A binder at this site on PaaD, a phenylacetic acid degradation protein from a Rhodospirillaceae bacterium, had to cover a chemically mixed surface. An aromatic ring and several threonines lay among charged side chains on the strands, next to a loop rich in amides. The binder was a 113-residue nanobody. Nothing here was made or assayed, so all structures and binding effects are computed predictions.

Target: MNSTETAKKVASKILERDKTCRSMGICLEYINEGTATLSLEIKEQHVNGHGICHGGIIFTLSDSAFAFACNSRNAASVAQHASVTFIKPADLGDKLFATAKEISLVKRNGIYDVTVTNQNANVIAEFRGYSRTIKGPVLKEN

Starting nanobody: DVQLQASGGGSVQAGGSLRLSCVASQNILDFIAMGWYRQVPGSQRERVALIIVSNKFYAGSVEGRFTISRDNAKNSIYLQMNNLKPEDSAVYYCRALDGRHYWGQGTQVTVSS

Folding the sequences together gives this model.
């Protein structure tokens, strides 16, 4: 199975089991080895009383993109550290895209940058995740 | 350094069509977003059409008339402009984003009554 097929199968398995992404409306747009793009339409349940998207929602979207990217090689991986910088607010009705890209992978430790943009390609947030590979693959042998 | 080469501008009568092309110097799958902007003298550049992965976004004034598309094999995006109006006259710029912003040199579109 080539690297692209592996990434797609891992993403499918993760998406099948991820109730948080499903309940929030987070969608997978693109997956490949070391990279993922997820999207979210900002609706009433994501915003405060002024129509501004809560930072925790943007963090969750970013963290999800990071998770898909760092697991894409079928080496089960978890977040060890993450940080986010909010650049511009996201408003009710925006469609956000979080694109995770692998910056470094050395043994069990990965570093991934996630850029969040809106439908106008304006940067909403920058996120960096630090992953740690754990025991076992994401896809079980049969 | 990323290079964006836009072409396909020209003069056309109202109601006519034009197709703009933008060729990138690198694999366009590496960009978060690509699209078309336009500018008339004395104004800010405005978004005309944008593609992010498989999602397409249009300015309201061109929706239904303009279509953005992508050919990954040619590292190119296109803007098919139908039913052109005099208010569509502008310099059209190709844009790409990979964390940094890149702009092409522009191509003039002129629509006469």
């Amino acid at each position: 199975m080539n690297s692209t097929e592996t990434a797609k199968k891992v993403a499918s398995k993760i998406l099948e089991r991820d109730k948080t992404c499903r309940s929030m409306g987070i969608c997978l747009e693109y997956i490949n080895e070391g990279t993922a793009t997820l999207s979210l339409e900002i609706k009433e349940q994501h915003v405060n009383g002024h129509g501004i998207c809560h930072g925790g929602i943007i963090f969750t979207l970013s963290d999800s993109a990071f998770a898909f990217a760092c697991n894409s090689r079928n080496a089960a991986s978890v977040a060890q550290h993450a940080s986010v910088t909010f650049i511009k607010p996201a408003d009710l009705g925006d469609k956000l895209f979080a694109t995770a890209k692998e910056i470094s992978l050395v043994k069990r430790n990965g570093i991934y940058d996630v850029t969040v943009t809106n439908q106008n390609a304006n940067v909403i947030a920058e996120f960096r995740g630090y992953s740690r590979t754990i025991k076992g693959p994401v896809l079980k042998e049969n | 350094d990323v290079q964006l080469q836009a072409s396909g501008g020209g003069s056309v009568q109202a109601g006519g069509s034009l197709r703009l092309s933008c060729v990138a110097s690198q694999n366009i799958l590496d960009f978060i977003a690509m699209g078309w902007y336009r500018q008339v003298p004395g104004s800010q550049r405005e978004r005309v059409a944008l593609i992010i992965v498989s999602n397409k976004f249009y300015a309201g004034s061109v929706e239904g008339r303009f279509t953005i598309s992508r050919d990954n094999a040619k590292n190119s995006i296109y803007l098919q402009m139908n039913n052109l109006k005099p208010e569509d006259s502008a310099v059209y710029y190709c844009r790409a984003l990979d964390g940094r912003h890149y702009w092409g040199q522009g191509t003039q579109v002129t629509v006469s009554s």

Numbering is sequential along each chain, not by an antibody scheme. At the start, the nanobody's CDR2 gathered around target F97 and the Q119–N120 loop, CDR1 lay against target T99, K101 and T115, and framework R47 hydrogen-bonded to the loop. Each mutant was built on the working design, the best so far, and compared with it.

## Mutant 1: D30S and L50R

With D30S in CDR1 and L50R in CDR2, predicted binding was much weaker. D30 had made a backbone hydrogen bond to target K101, and L50 had rested against target N120. The mutant had no reliable pose, and either mutation could have been responsible.

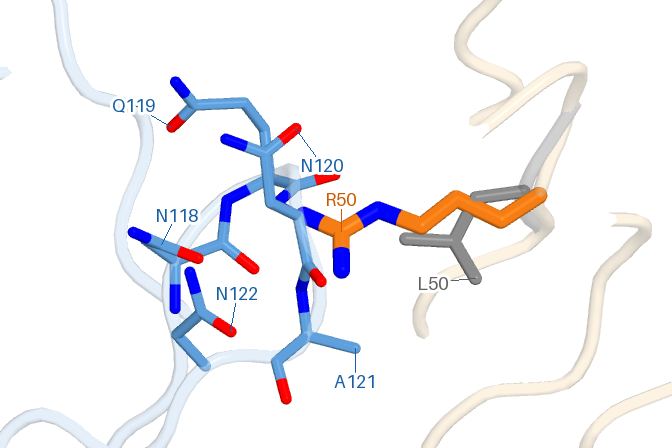
L50R laid onto the earlier pose near target Q119, N120 and A121, with the old side chain gray, the new one orange and target residues blue. Dashes in these pictures mark polar contacts in a single prediction; a bond that most other predictions lack is treated as absent in the text.

## Mutant 2: I52N and F57L

The CDR2 pair I52N and F57L ranked far lower. Both original side chains had packed against target F97 and Q119. Making one polar and the other smaller probably stripped nonpolar cover from that patch, though no dependable complex emerged to show it.

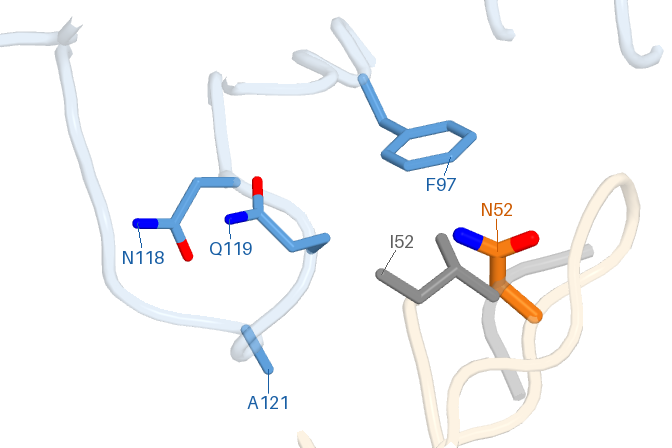
I52N superimposed on the earlier pose, beside target F97 and Q119.

## Mutant 3: N55S

N55S brought a predicted loss. The CDR2 asparagine had hydrogen-bonded to target E29 and K95 while touching F97. Serine's placement was uncertain, but it was probably too short to do the same work.

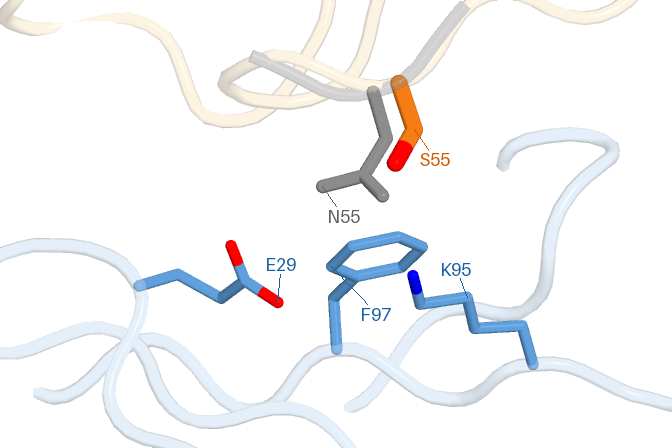
N55S with target E29, K95 and F97.

## Mutant 4: L50Y and I52M

Combining L50Y with I52M was predicted to bind far worse. A bulky ring replaced the leucine on target N120, and a flexible chain replaced the isoleucine on F97 and Q119. Either might have spoiled the fit, and the mutant could not be placed with confidence.

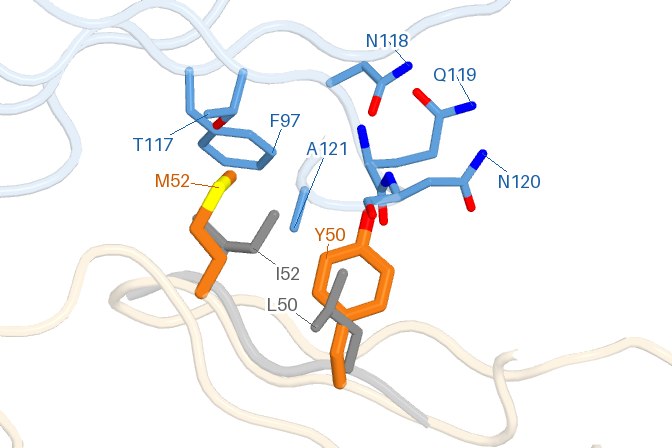
L50Y and I52M on the earlier pose, near target F97, Q119 and N120.

## Mutant 5: I52L

I52L alone caused a large predicted loss and left no trustworthy pose. Leucine matches isoleucine in size and is similarly hydrophobic, but branches one carbon farther out. The contact with target F97 and Q119, or the shape of CDR2 itself, apparently depended on that geometry.

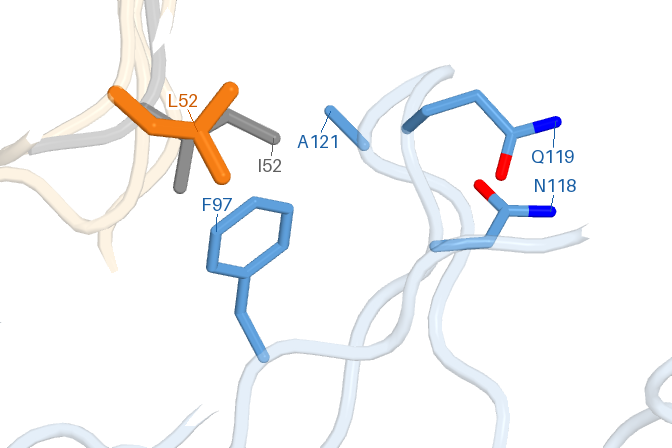
I52L overlaid on the earlier pose, by target F97 and Q119.

## Mutant 6: D30S

On its own, D30S ranked higher and became the working design. The backbone hydrogen bond to target K101 survived, as it needed no particular side chain, and nanobody V53 gained contact with target Y30. These contacts did not clearly explain the gain, but the result pointed to L50R as the likely problem in mutant 1.

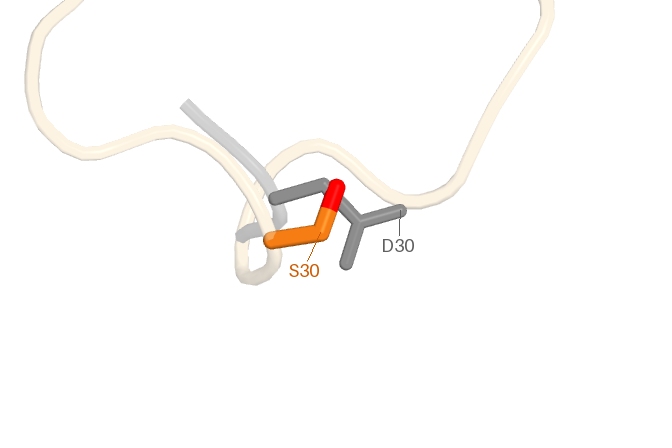
D30S, with no target residue near enough to be drawn.

## Mutant 7: A33Q and F57L

Predicted binding fell sharply with A33Q and F57L. A33 in CDR1 had only grazed target A121, whereas F57 had covered target F97 and Q119. No convincing pose remained. Losing the ring was a plausible cause, but so was crowding by the glutamine.

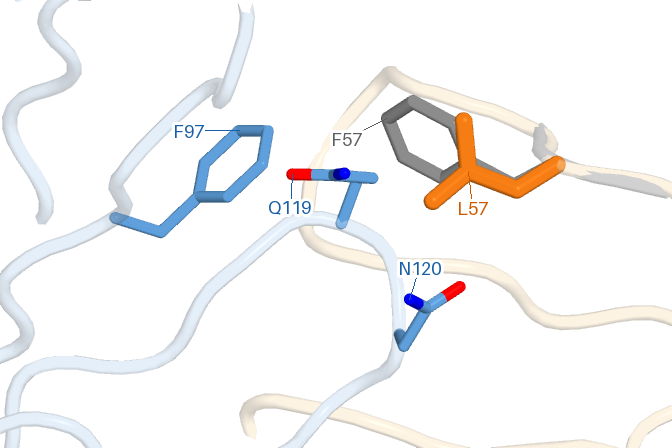
F57L set on the earlier pose, with target F97, Q119 and N120.

## Mutant 8: F57Y

F57Y ranked far lower, and its docking was unreliable. Tyrosine adds only a hydroxyl to the ring that had lain against target F97 and Q119. Presumably that group lacked room or a hydrogen-bond partner, so being aromatic was not enough.

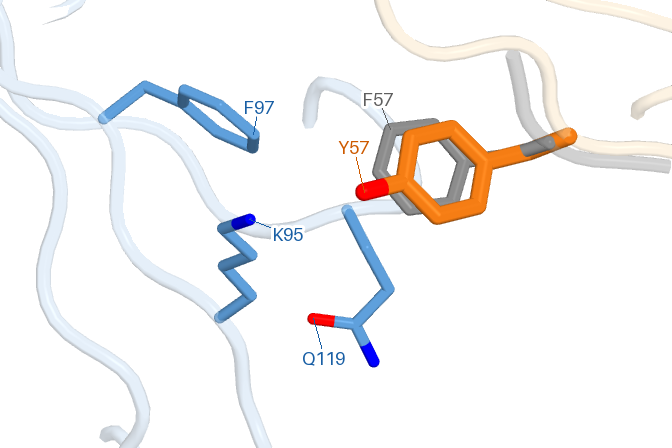
F57Y near target K95, F97 and Q119.

## Mutant 9: L97I and G99L

The CDR3 mutations L97I and G99L were predicted to bind worse. Nanobody L97 had brushed target T117 and A121, and isoleucine kept only the latter. The new leucine skimmed target K101, I103 and T115, where glycine had made no lasting contact. Meanwhile, nanobody I32 lost target T115 and V53 lost target Y30, suggesting that firmer packing had been traded for glancing touches.

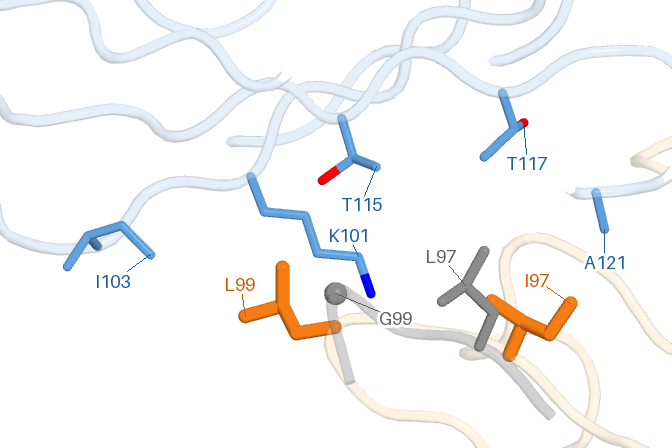
L97I and G99L with target K101, I103, T115, T117 and A121.

## Mutant 10: L50A

Trimming the leucine with L50A gave much weaker predicted binding and no settled pose. In the working design, L50 had packed against target N120 and A121. A methyl group probably could not fill that space.

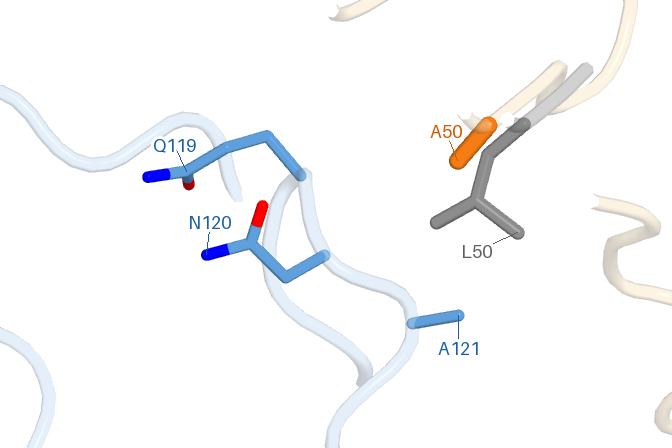
L50A beside target Q119, N120 and A121.

## Mutant 11: V53A and N55H

Together, V53A and N55H gave a predicted gain, and both entered the working design. In CDR2, alanine kept valine's contact with target E29 and exchanged Y30 and T37 for F97. Histidine retained the hydrogen bond to E29 and the contact with F97, but packed against K95 instead of hydrogen-bonding to it. Target A121 also passed from nanobody L50 to I52. The loop seemed to have resettled, and neither mutation could be credited alone.

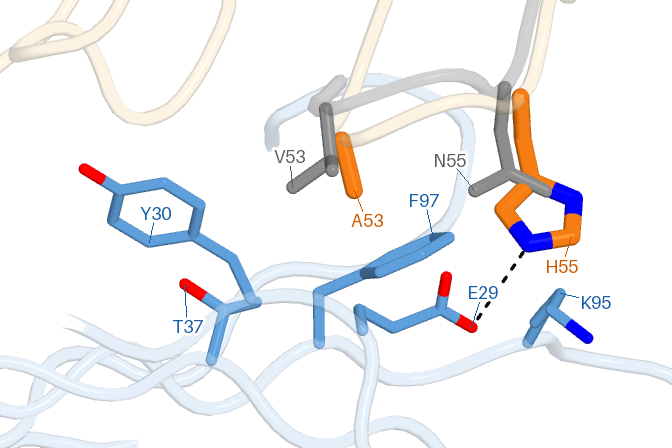
V53A and N55H among target E29, Y30, T37, K95 and F97.

## Mutant 12: S30D and D98Q

S30D with D98Q left the ranking essentially unchanged and was not kept. Nanobody residue 30 held its backbone bond to target K101, while CDR3 residue 98 went from a backbone bond with that lysine to a faint touch. Moving the negative charge between these positions brought no evident benefit.

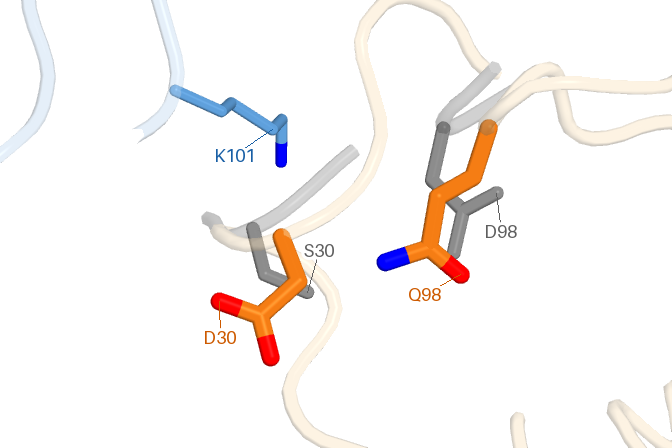
S30D and D98Q with target K101.

## Mutant 13: H55D and R95H

A large predicted loss followed H55D and R95H. Nanobody R95, in CDR3, had scarcely reached target A121, while H55 had hydrogen-bonded to target E29. Aspartate would face that glutamate with a like charge and no hydrogen to donate. Repulsion was a reasonable guess, but the pose was unresolved and R95H may have contributed.

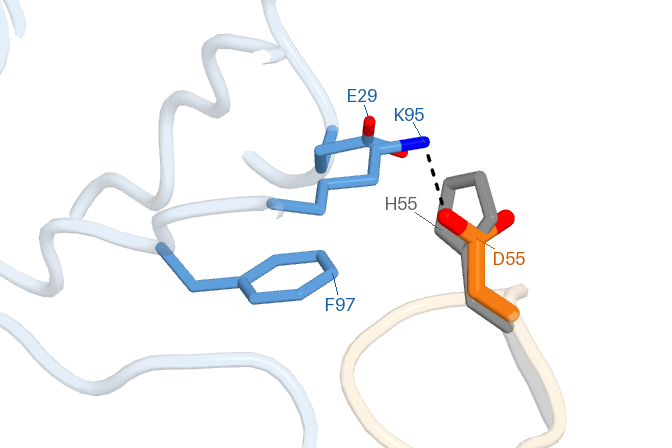
H55D with target E29, K95 and F97.

## Mutant 14: I32R and R95Y

The mutant carrying I32R and R95Y ranked lower. In CDR1, arginine kept isoleucine's packing on target T99 and T115 and added a hydrogen bond to T115, but pressed its positive charge close to K101. The tyrosine made firmer contact with target A121, which nanobody I52 lost, and D98 formed a salt bridge with K101. The new contacts did not pay off, perhaps because of the repulsion.

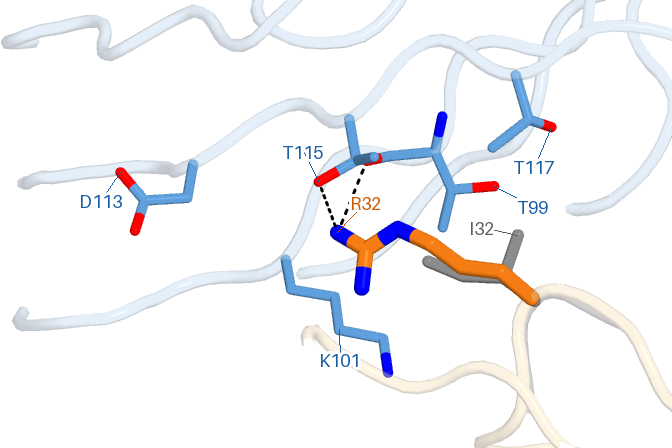
I32R near target T99, K101, D113 and T115.

## Mutant 15: I52W and D98W

With I52W and D98W, the nanobody was predicted to bind far worse. I52 had fitted against target F97, Q119 and A121, and D98 had made a backbone bond to K101. There was no credible pose to inspect, but tryptophan seemed an unlikely fit at a position where even leucine had been costly.

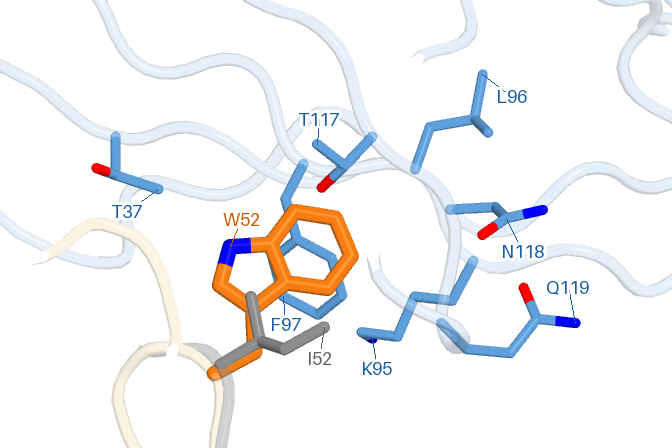
I52W placed on the earlier pose, near target F97, T117 and Q119.

## Mutant 16: L50I and A53V

Predicted binding was stronger with L50I and A53V, and this became the working design. I50 packed against both target N120 and A121, taking the latter from nanobody I52. The restored valine kept target E29 and swapped F97 for T37. Nanobody R95 also gained a hydrogen bond to the backbone of A121, so a closer fit to the target loop may have helped.

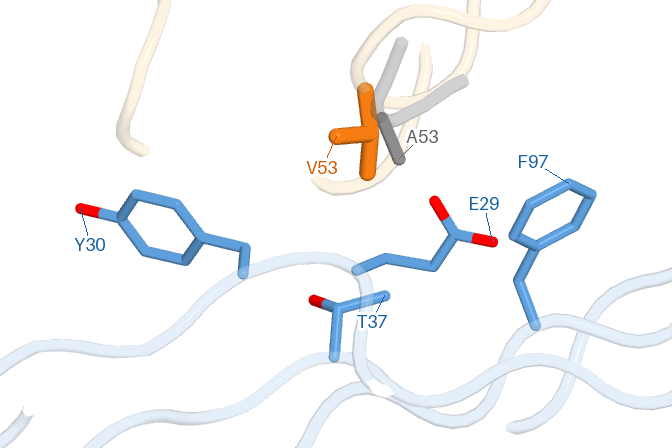
A53V with target E29, Y30, T37 and F97.

## Mutant 17: H55N

The reversion H55N ranked about level, so histidine stayed. Both side chains hydrogen-bonded to target E29 and touched F97, and asparagine also bonded to K95. Nanobody V53 regained target Y30, while I52 lost Q119. This mutant differed from mutant 6 only by L50I, which indirectly suggested that the isoleucine accounted for much of the progress since then.

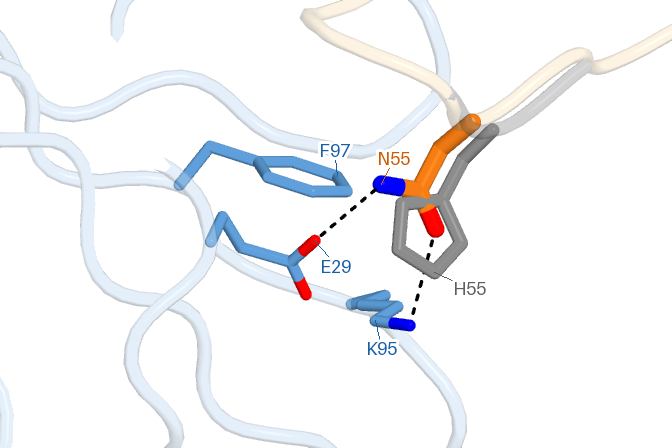
H55N beside target E29, K95 and F97.

## Mutant 18: S30D and D98Q

On this background, S30D and D98Q made no appreciable predicted difference and were not carried forward. Residue 30 kept its backbone bond to target K101, and residue 98 only grazed that lysine before and after. Nanobody R95 lost its bond to target A121, suggesting that this bond was not decisive.

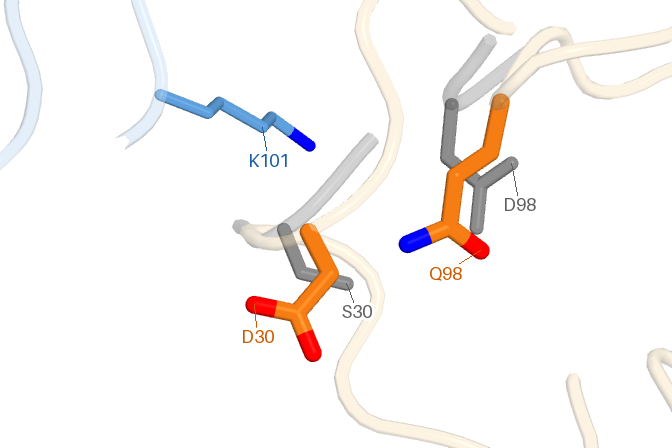
S30D and D98Q shown with target K101.

## The design and its target

The best design overall was mutant 16, which differed from the start by D30S, L50I and N55H. It ranked far above the starting nanobody, and its interface was predicted with confidence.

Final nanobody: DVQLQASGGGSVQAGGSLRLSCVASQNILSFIAMGWYRQVPGSQRERVAIIIVSHKFYAGSVEGRFTISRDNAKNSIYLQMNNLKPEDSAVYYCRALDGRHYWGQGTQVTVSS

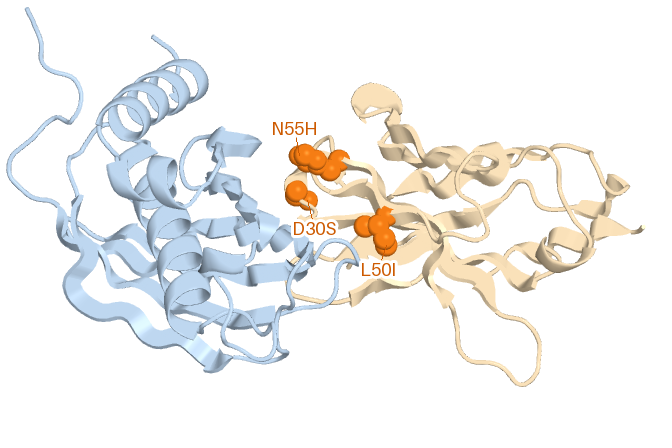
The final complex, with the target pale blue, the nanobody pale orange and the side chains changed from the start as orange spheres.

The predictions favored a closely fitted CDR2. Nanobody I52 and F57 covered target F97 and Q119, and both needed their exact nonpolar shapes. Position 50 did best with a mid-sized aliphatic side chain against target N120 and A121, preferably isoleucine. Position 55 suited a hydrogen-bond donor long enough to reach target E29, either histidine or asparagine, with valine or alanine beside it at 53. In CDR1, the favored design had I32 on target T99 and T115, and serine at 30, where the backbone bound K101.

The predictions argued against shrinking positions 50 or 55 and against even conservative swaps at 52 or 57. Less certainly, since these came from paired mutations, they disfavored bulky residues at 50, extra bulk at nanobody position 99, a negative charge facing target E29 and a positive charge crowding target K101.